Designing a helical minibinder against GreA

A protein surface that mixes nonpolar side chains with charges and exposed backbone poses a problem: a binder must exclude water from the nonpolar parts without leaving polar groups buried and unpaired. Such a surface was the site on transcription elongation factor GreA from Candidatus Absconditabacteria. All structures and binding outcomes described here were computed, not measured.

Target sequence: MSKKVKYLTQVGYNKLLNELDELQKEKLPEVLQRLKEAIEQGDISENSEYDDAMSEKDLVEVRINEIKGMLENVEIVKEGATGGIIKYGSIVHLKDENGNEYKFTMVGTGEVDILDGSISFDCPVGTAIAGKVKGDKVSVRSPRKRYEMEIMDVK

Starting binder, 92 residues: GKSLLEIVREELNQLAMNLDIAGDAAGLPEEQLKVLDKVLKAVKKIIKEADDPIEMAKAYLEELKEALKGENVPEMIKEAYKKAKEFLKEIQ

The two are predicted to dock like this:
Amino acid sequence: MSKKVKYLTQVGYNKLLNELDELQKEKLPEVLQRLKEAIEQGDISENSEYDDAMSEKDLVEVRINEIKGMLENVEIVKEGATGGIIKYGSIVHLKDENGNEYKFTMVGTGEVDILDGSISFDCPVGTAIAGKVKGDKVSVRSPRKRYEMEIMDVK
Amino acid sequence: GKSLLEIVREELNQLAMNLDIAGDAAGLPEEQLKVLDKVLKAVKKIIKEADDPIEMAKAYLEELKEALKGENVPEMIKEAYKKAKEFLKEIQ
Repeated sequence: MSKKVKYLTQVGYNKLLNELDELQKEKLPEVLQRLKEAIEQGDISENSEYDDAMSEKDLVEVRINEIKGMLENVEIVKEGATGGIIKYGSIVHLKDENGNEYKFTMVGTGEVDILDGSISFDCPVGTAIAGKVKGDKVSVRSPRKRYEMEIMDVK
Repeated sequence: GKSLLEIVREELNQLAMNLDIAGDAAGLPEEQLKVLDKVLKAVKKIIKEADDPIEMAKAYLEELKEALKGENVPEMIKEAYKKAKEFLKEIQ
């Protein structure tokens, strides 16, 4: 499967960027300096400071790599005027290119009832609208057909 | 608001779209998928061409009923028929 797009709010995205910047520009250099000083002063064999610094370096590097992975394929979801990001429990109104309107309720996989309009994020329509907001246009590609839809409302 | 014709058209279009989505999800044998696609084409034509809400719903329901008499009919057509029947009761 191709890379999955990860969805973040603008606030969440900025928080991760700020954390990454702090880790790379402040925290990691501080830890590396502590390690350098411990090594140069001959403290390595008996020094809990060296061990603590090494553990912290590992944690910092793990966190840096986690954040980089989260940011690699991100799409920023808008918190629209309604504040409605499509999520579990959302009722979504769609309009196709012919002006026909449809309504879907987003439910968990065990609650799916497609003929009642209760769909999961695993189906093509659900995948296309996940994390979207009112006003977004989506292209829904199913094995049999392609639909062009606009999100008219999210409740 | 919306006229009764618009309400009926929207509801029947919704059911047709739901059937289309269910057909994609169900992994139907080719013979059943052909029946489903034939039914969908017919009901979409009824929705587009009818100009009376009760006659539209009756024609839609009759199309589903006729499809159920054939062979290789996906189970979802039977469920759609039940839903359309209940909807017709509600608007009469």

The binder lay against the target mainly through helix 1, with further contacts from helices 2 and 4. Each design was compared with its parent, the best design up to that point. Below, residues numbered 100 or higher belong to the target, and all others to the binder.

1. The swaps V73A/K83A placed the design below the parent in predicted binding. K83, on helix 4, had rested against target L115 and formed a salt bridge with D116, and alanine kept neither contact. V73, in a loop, had no steady target contact before or after. The lost bridge was a plausible cause, but the two swaps were not separated.

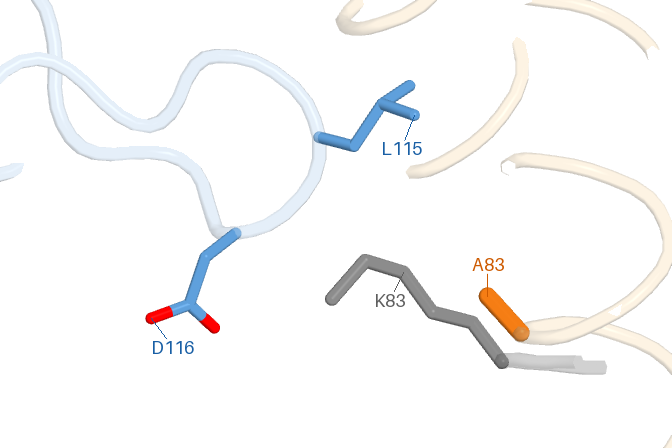
Binder swap K83A near target L115 and D116, with the old side chain gray, the new one orange and target residues blue. These views use one predicted model apiece and draw its polar contacts as dashes; the text goes by what most predictions agree on, which may be fewer bonds.

2. L19K gave a binder predicted to be far looser than the parent. L19, on helix 1, had packed against target L115, and with lysine no reliable complex emerged. A charge is costly to strip of water, and a neighboring leucine probably offered nothing in return.

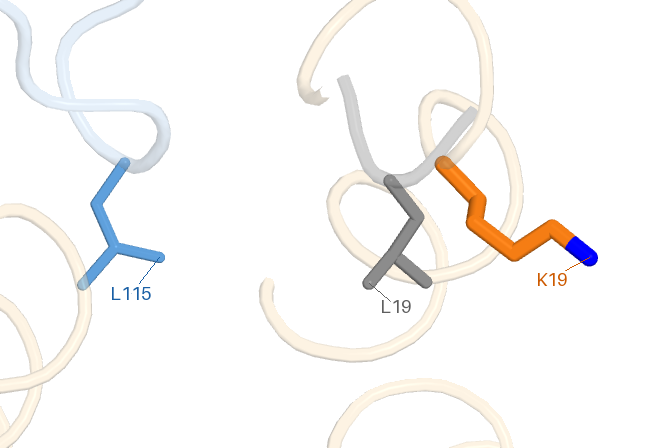
Binder swap L19K beside target L115.

3. Predicted affinity after I21L/L33E stood about level with the parent's. On helix 1, leucine retained the contacts of I21 with target F104 and V125 but lost I114. On helix 2, E33 replaced packing against R144 with a salt bridge to it. Both substitutions suited their neighbors chemically, though opposing effects could have canceled. Neither was kept.

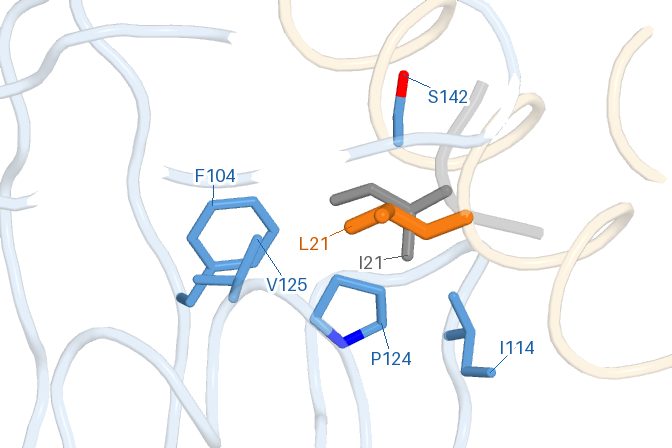
Binder swap I21L among target F104, I114, P124, V125 and S142.

4. The modelled interface with Q14M was far worse than the parent's, with no dependable placement of the binder. Q14, on helix 1, had lain against target Y102 and K103 and hydrogen-bonded to the K103 backbone. Methionine has similar reach but lacks the amide, which suggested that this bond helped anchor the helix.

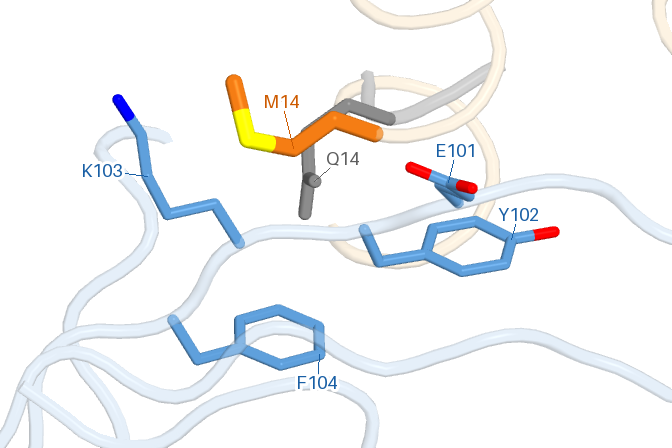
Binder swap Q14M beside target E101, Y102, K103 and F104.

5. For L15R/K83A, predicted binding was down. L15, on helix 1, had only grazed target L115, and arginine found no steady partner. A83 again gave up the contacts with L115 and D116. Two losses sharing K83A strengthened the case for lysine there without proving it.

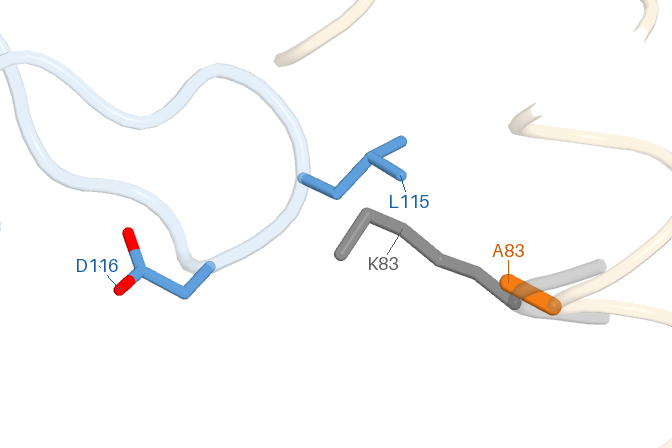
Binder swap K83A near target L115 and D116.

6. The A25E variant was predicted to bind more strongly than the parent. A25, on helix 1, had hardly reached target I114, whereas glutamate packed against both I114 and C123. It formed no salt bridge, so the gain probably came from reach: glutamate's two methylene groups can cover nonpolar surface while its carboxylate stays in water. This design became the parent.

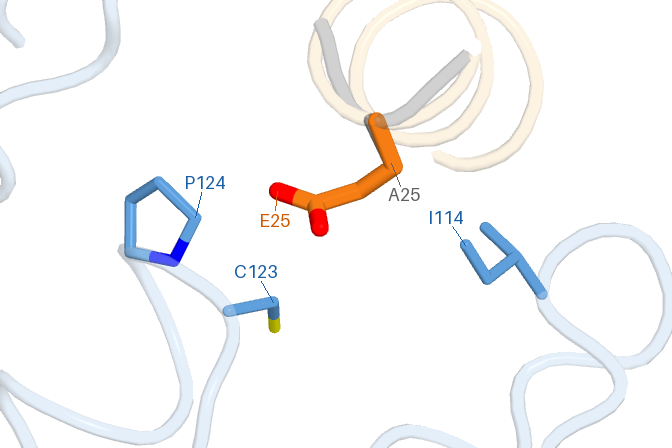
Binder swap A25E near target I114, C123 and P124.

7. E25D/D37K fell below the new parent in predicted binding. Aspartate, one methylene shorter, held target I114 but lost C123. On helix 2, lysine ended the salt bridge between D37 and R144 and made no steady contact. Shorter reach, reversed charge or both could have been responsible.

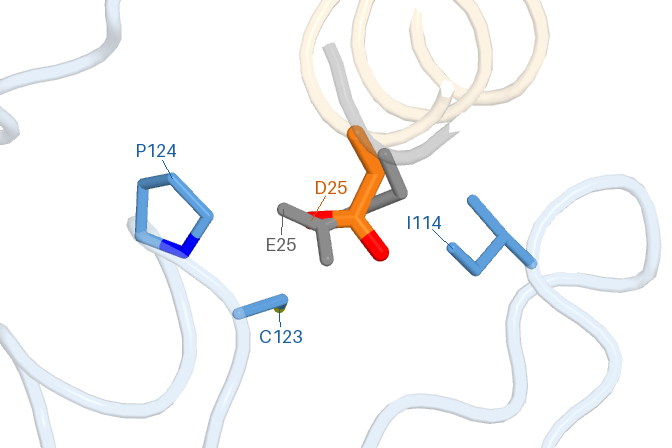
Binder swap E25D near target I114, C123 and P124.

8. L15E was predicted to be roughly on par with the parent. L15 had no steady target contact in this parent, and glutamate merely brushed L115. The position seemed peripheral enough to accept a negative charge, but the swap was not retained.

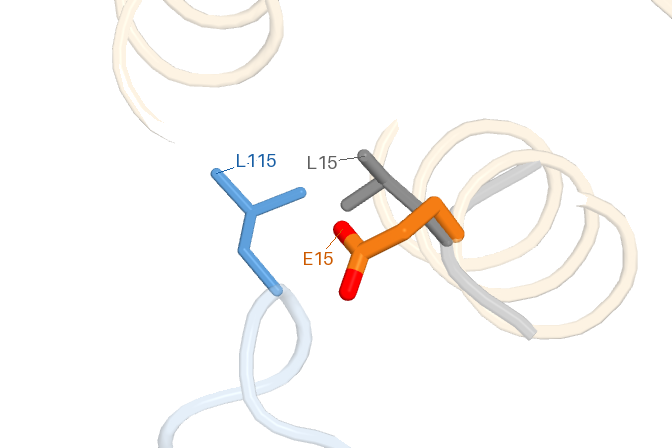
Binder swap L15E near target L115.

9. Expected affinity after D20H/D24Y stood far below the parent's, and no credible bound arrangement was found. Both aspartates, on helix 1, had gripped one stretch of the target. D20 formed salt bridges with R144 and K145, while D24 bridged to R144, hydrogen-bonded to S142 and touched P143. Replacing both with rings removed charge complementarity and added bulk, either of which could have disrupted the fit.

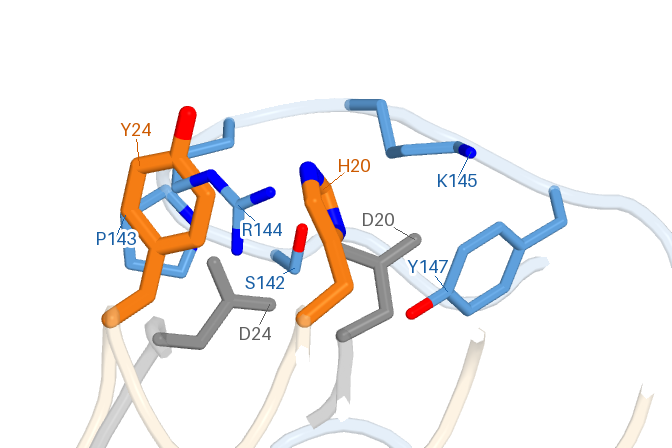
Binder swaps D20H/D24Y, laid onto the parent's pose, near target S142, P143, R144, K145 and Y147.

10. The computed interface for A22G/E25D was worse than the parent's. A22, on helix 1, had nestled against target I114 and L115, but glycine only skimmed I114. D25 this time kept C123 and lost I114, so in neither design did aspartate span both. Glycine also tends to destabilize helices, leaving either swap a possible cause.

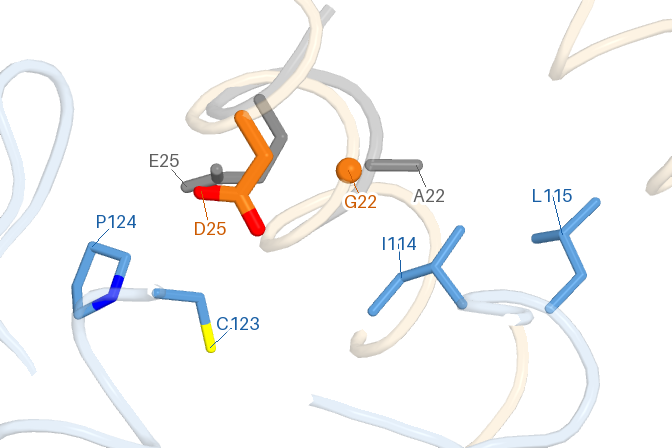
Binder swaps A22G/E25D near target I114, L115, C123 and P124.

11. For G23I/D24E, predicted binding was up. E24 preserved the hydrogen bond to target S142 and the salt bridge to R144. It gave up P143 but packed against S142 and R144 and bonded to the R144 backbone, while D20 lost its links to R144. G23 had lightly touched R144, and I23 made no steady contact. The longer acid may have fitted better, or replacing glycine may have steadied helix 1. Both swaps were carried into the new parent.

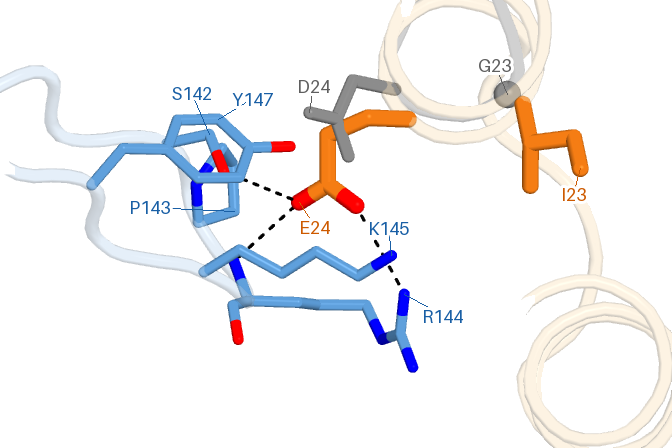
Binder swaps G23I/D24E near target S142, P143, R144, K145 and Y147.

12. The L33E/V73A variant was predicted to bind less strongly than this parent. L33 had leaned on target R144, but here glutamate made no steady contact, and loop position 73 again had none. Elsewhere, E25 lost I114, and both E79 and K83 on helix 4 stopped packing against L115, which suggested a small shift of the binder.

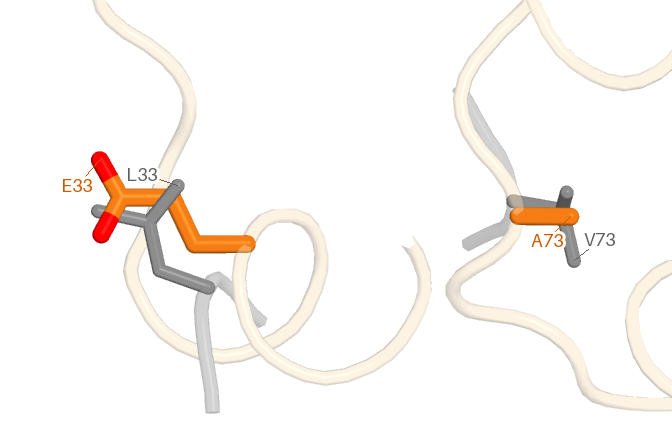
Binder swaps L33E/V73A, with the parent laid onto the new pose and no target residue near enough to draw.

13. L33E/Y60F came out about level with the parent in predicted binding and was not kept. E33 packed against target R144 as leucine had, while position 60, on helix 3, had no steady target contact with either ring. L33E had now appeared in two neutral designs and V73A in two weaker ones, hinting that the loop valine mattered indirectly.

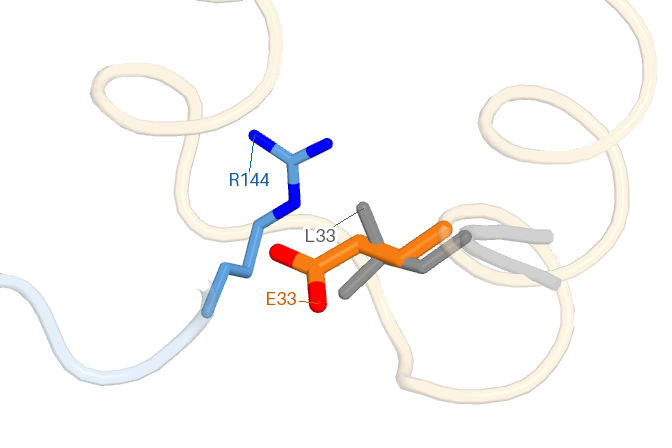
Binder swap L33E beside target R144.

14. N18Q/I21K gave a binder predicted to be far looser than the parent, with no trustworthy complex. On helix 1, N18 had hydrogen-bonded to the backbone of target L115, and I21 had sat among F104, I114 and V125. Lysine would put a charge into that nonpolar cluster, although the longer amide of Q18 might also have spoiled the backbone bond.

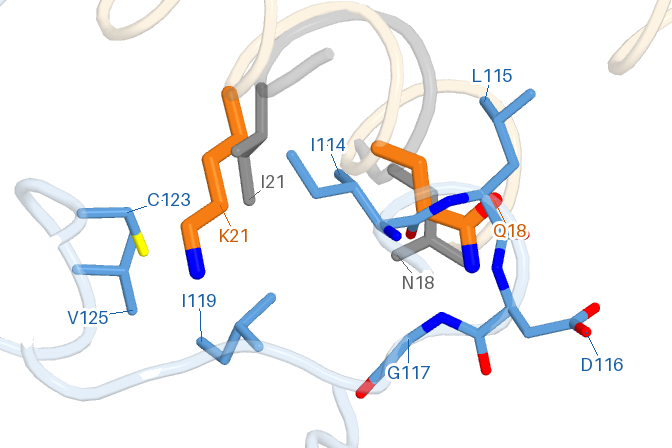
Binder swaps N18Q/I21K, laid onto the parent's pose, near target I114, L115, D116, G117, I119, C123 and V125.

15. Predicted affinity after M76A stood below the parent's. Methionine and alanine at this helix 4 position both made only glancing contact with target L115, so the contacts did not explain the loss.

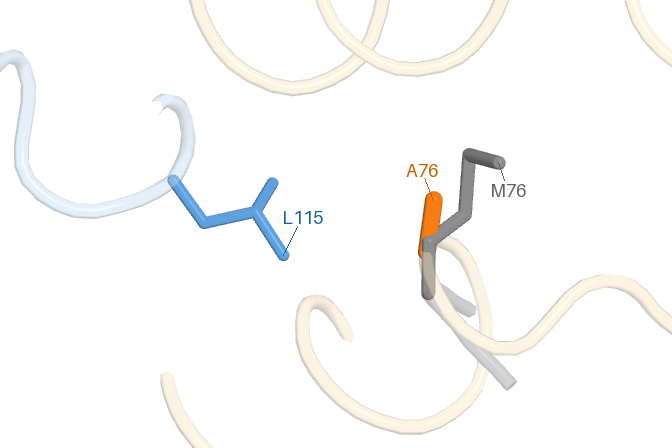
Binder swap M76A near target L115.

16. The modelled interface for N18S/D20Y was far worse than the parent's. S18 hydrogen-bonded to the backbone of target I114 instead of L115. Y20 bonded to S142 and spread over R144, K145 and Y147, but sacrificed the salt bridge to K145. Farther along helix 1, N13 lost its bond to N100, and Q14 no longer packed against Y102 and K103. The new contacts apparently did not repay those lost, though neither swap could be blamed alone.

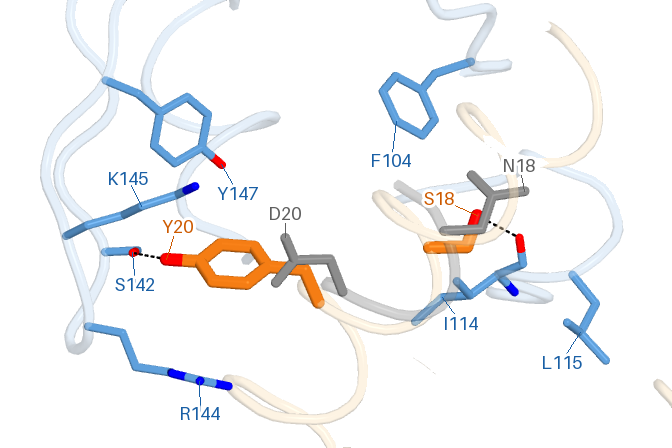
Binder swaps N18S/D20Y near target F104, I114, L115, S142, R144, K145 and Y147.

The best design overall was design 11, which carried G23I/D24E/A25E. It had a confidently modelled interface and was predicted to bind better than the starting binder.

Final sequence: GKSLLEIVREELNQLAMNLDIAIEEAGLPEEQLKVLDKVLKAVKKIIKEADDPIEMAKAYLEELKEALKGENVPEMIKEAYKKAKEFLKEIQ

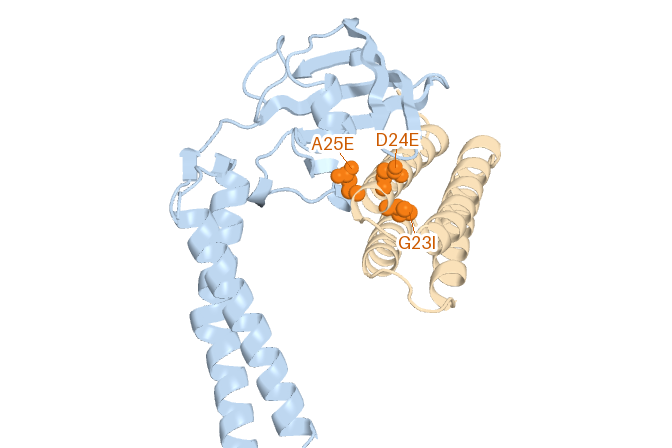
The final complex, with the target pale blue, the binder pale orange and side chains that differ from the start as orange spheres.

The predictions favored a binder whose helix 1 matched three kinds of target surface. The nonpolar patch of F104, I114, L115, C123 and V125 was best met by leucine at 19, isoleucine or leucine at 21, alanine at 22 and the reach of glutamate at 25. The backbone of K103 and L115 was paired with the amides of Q14 and N18. The basic pair R144 and K145 was met by acids at 20, 24 and 37, with E24 arriving alongside I23. On helix 4, the predictions supported keeping K83 opposite D116, and also M76, for reasons that remained unclear.

Single swaps argued against lysine at 19, methionine at 14 and alanine at 76. Paired swaps argued, less certainly, against a charge at 21, rings at 20 and 24, glycine at 22, aspartate at 25, lysine at 37 and alanine at 73 or 83.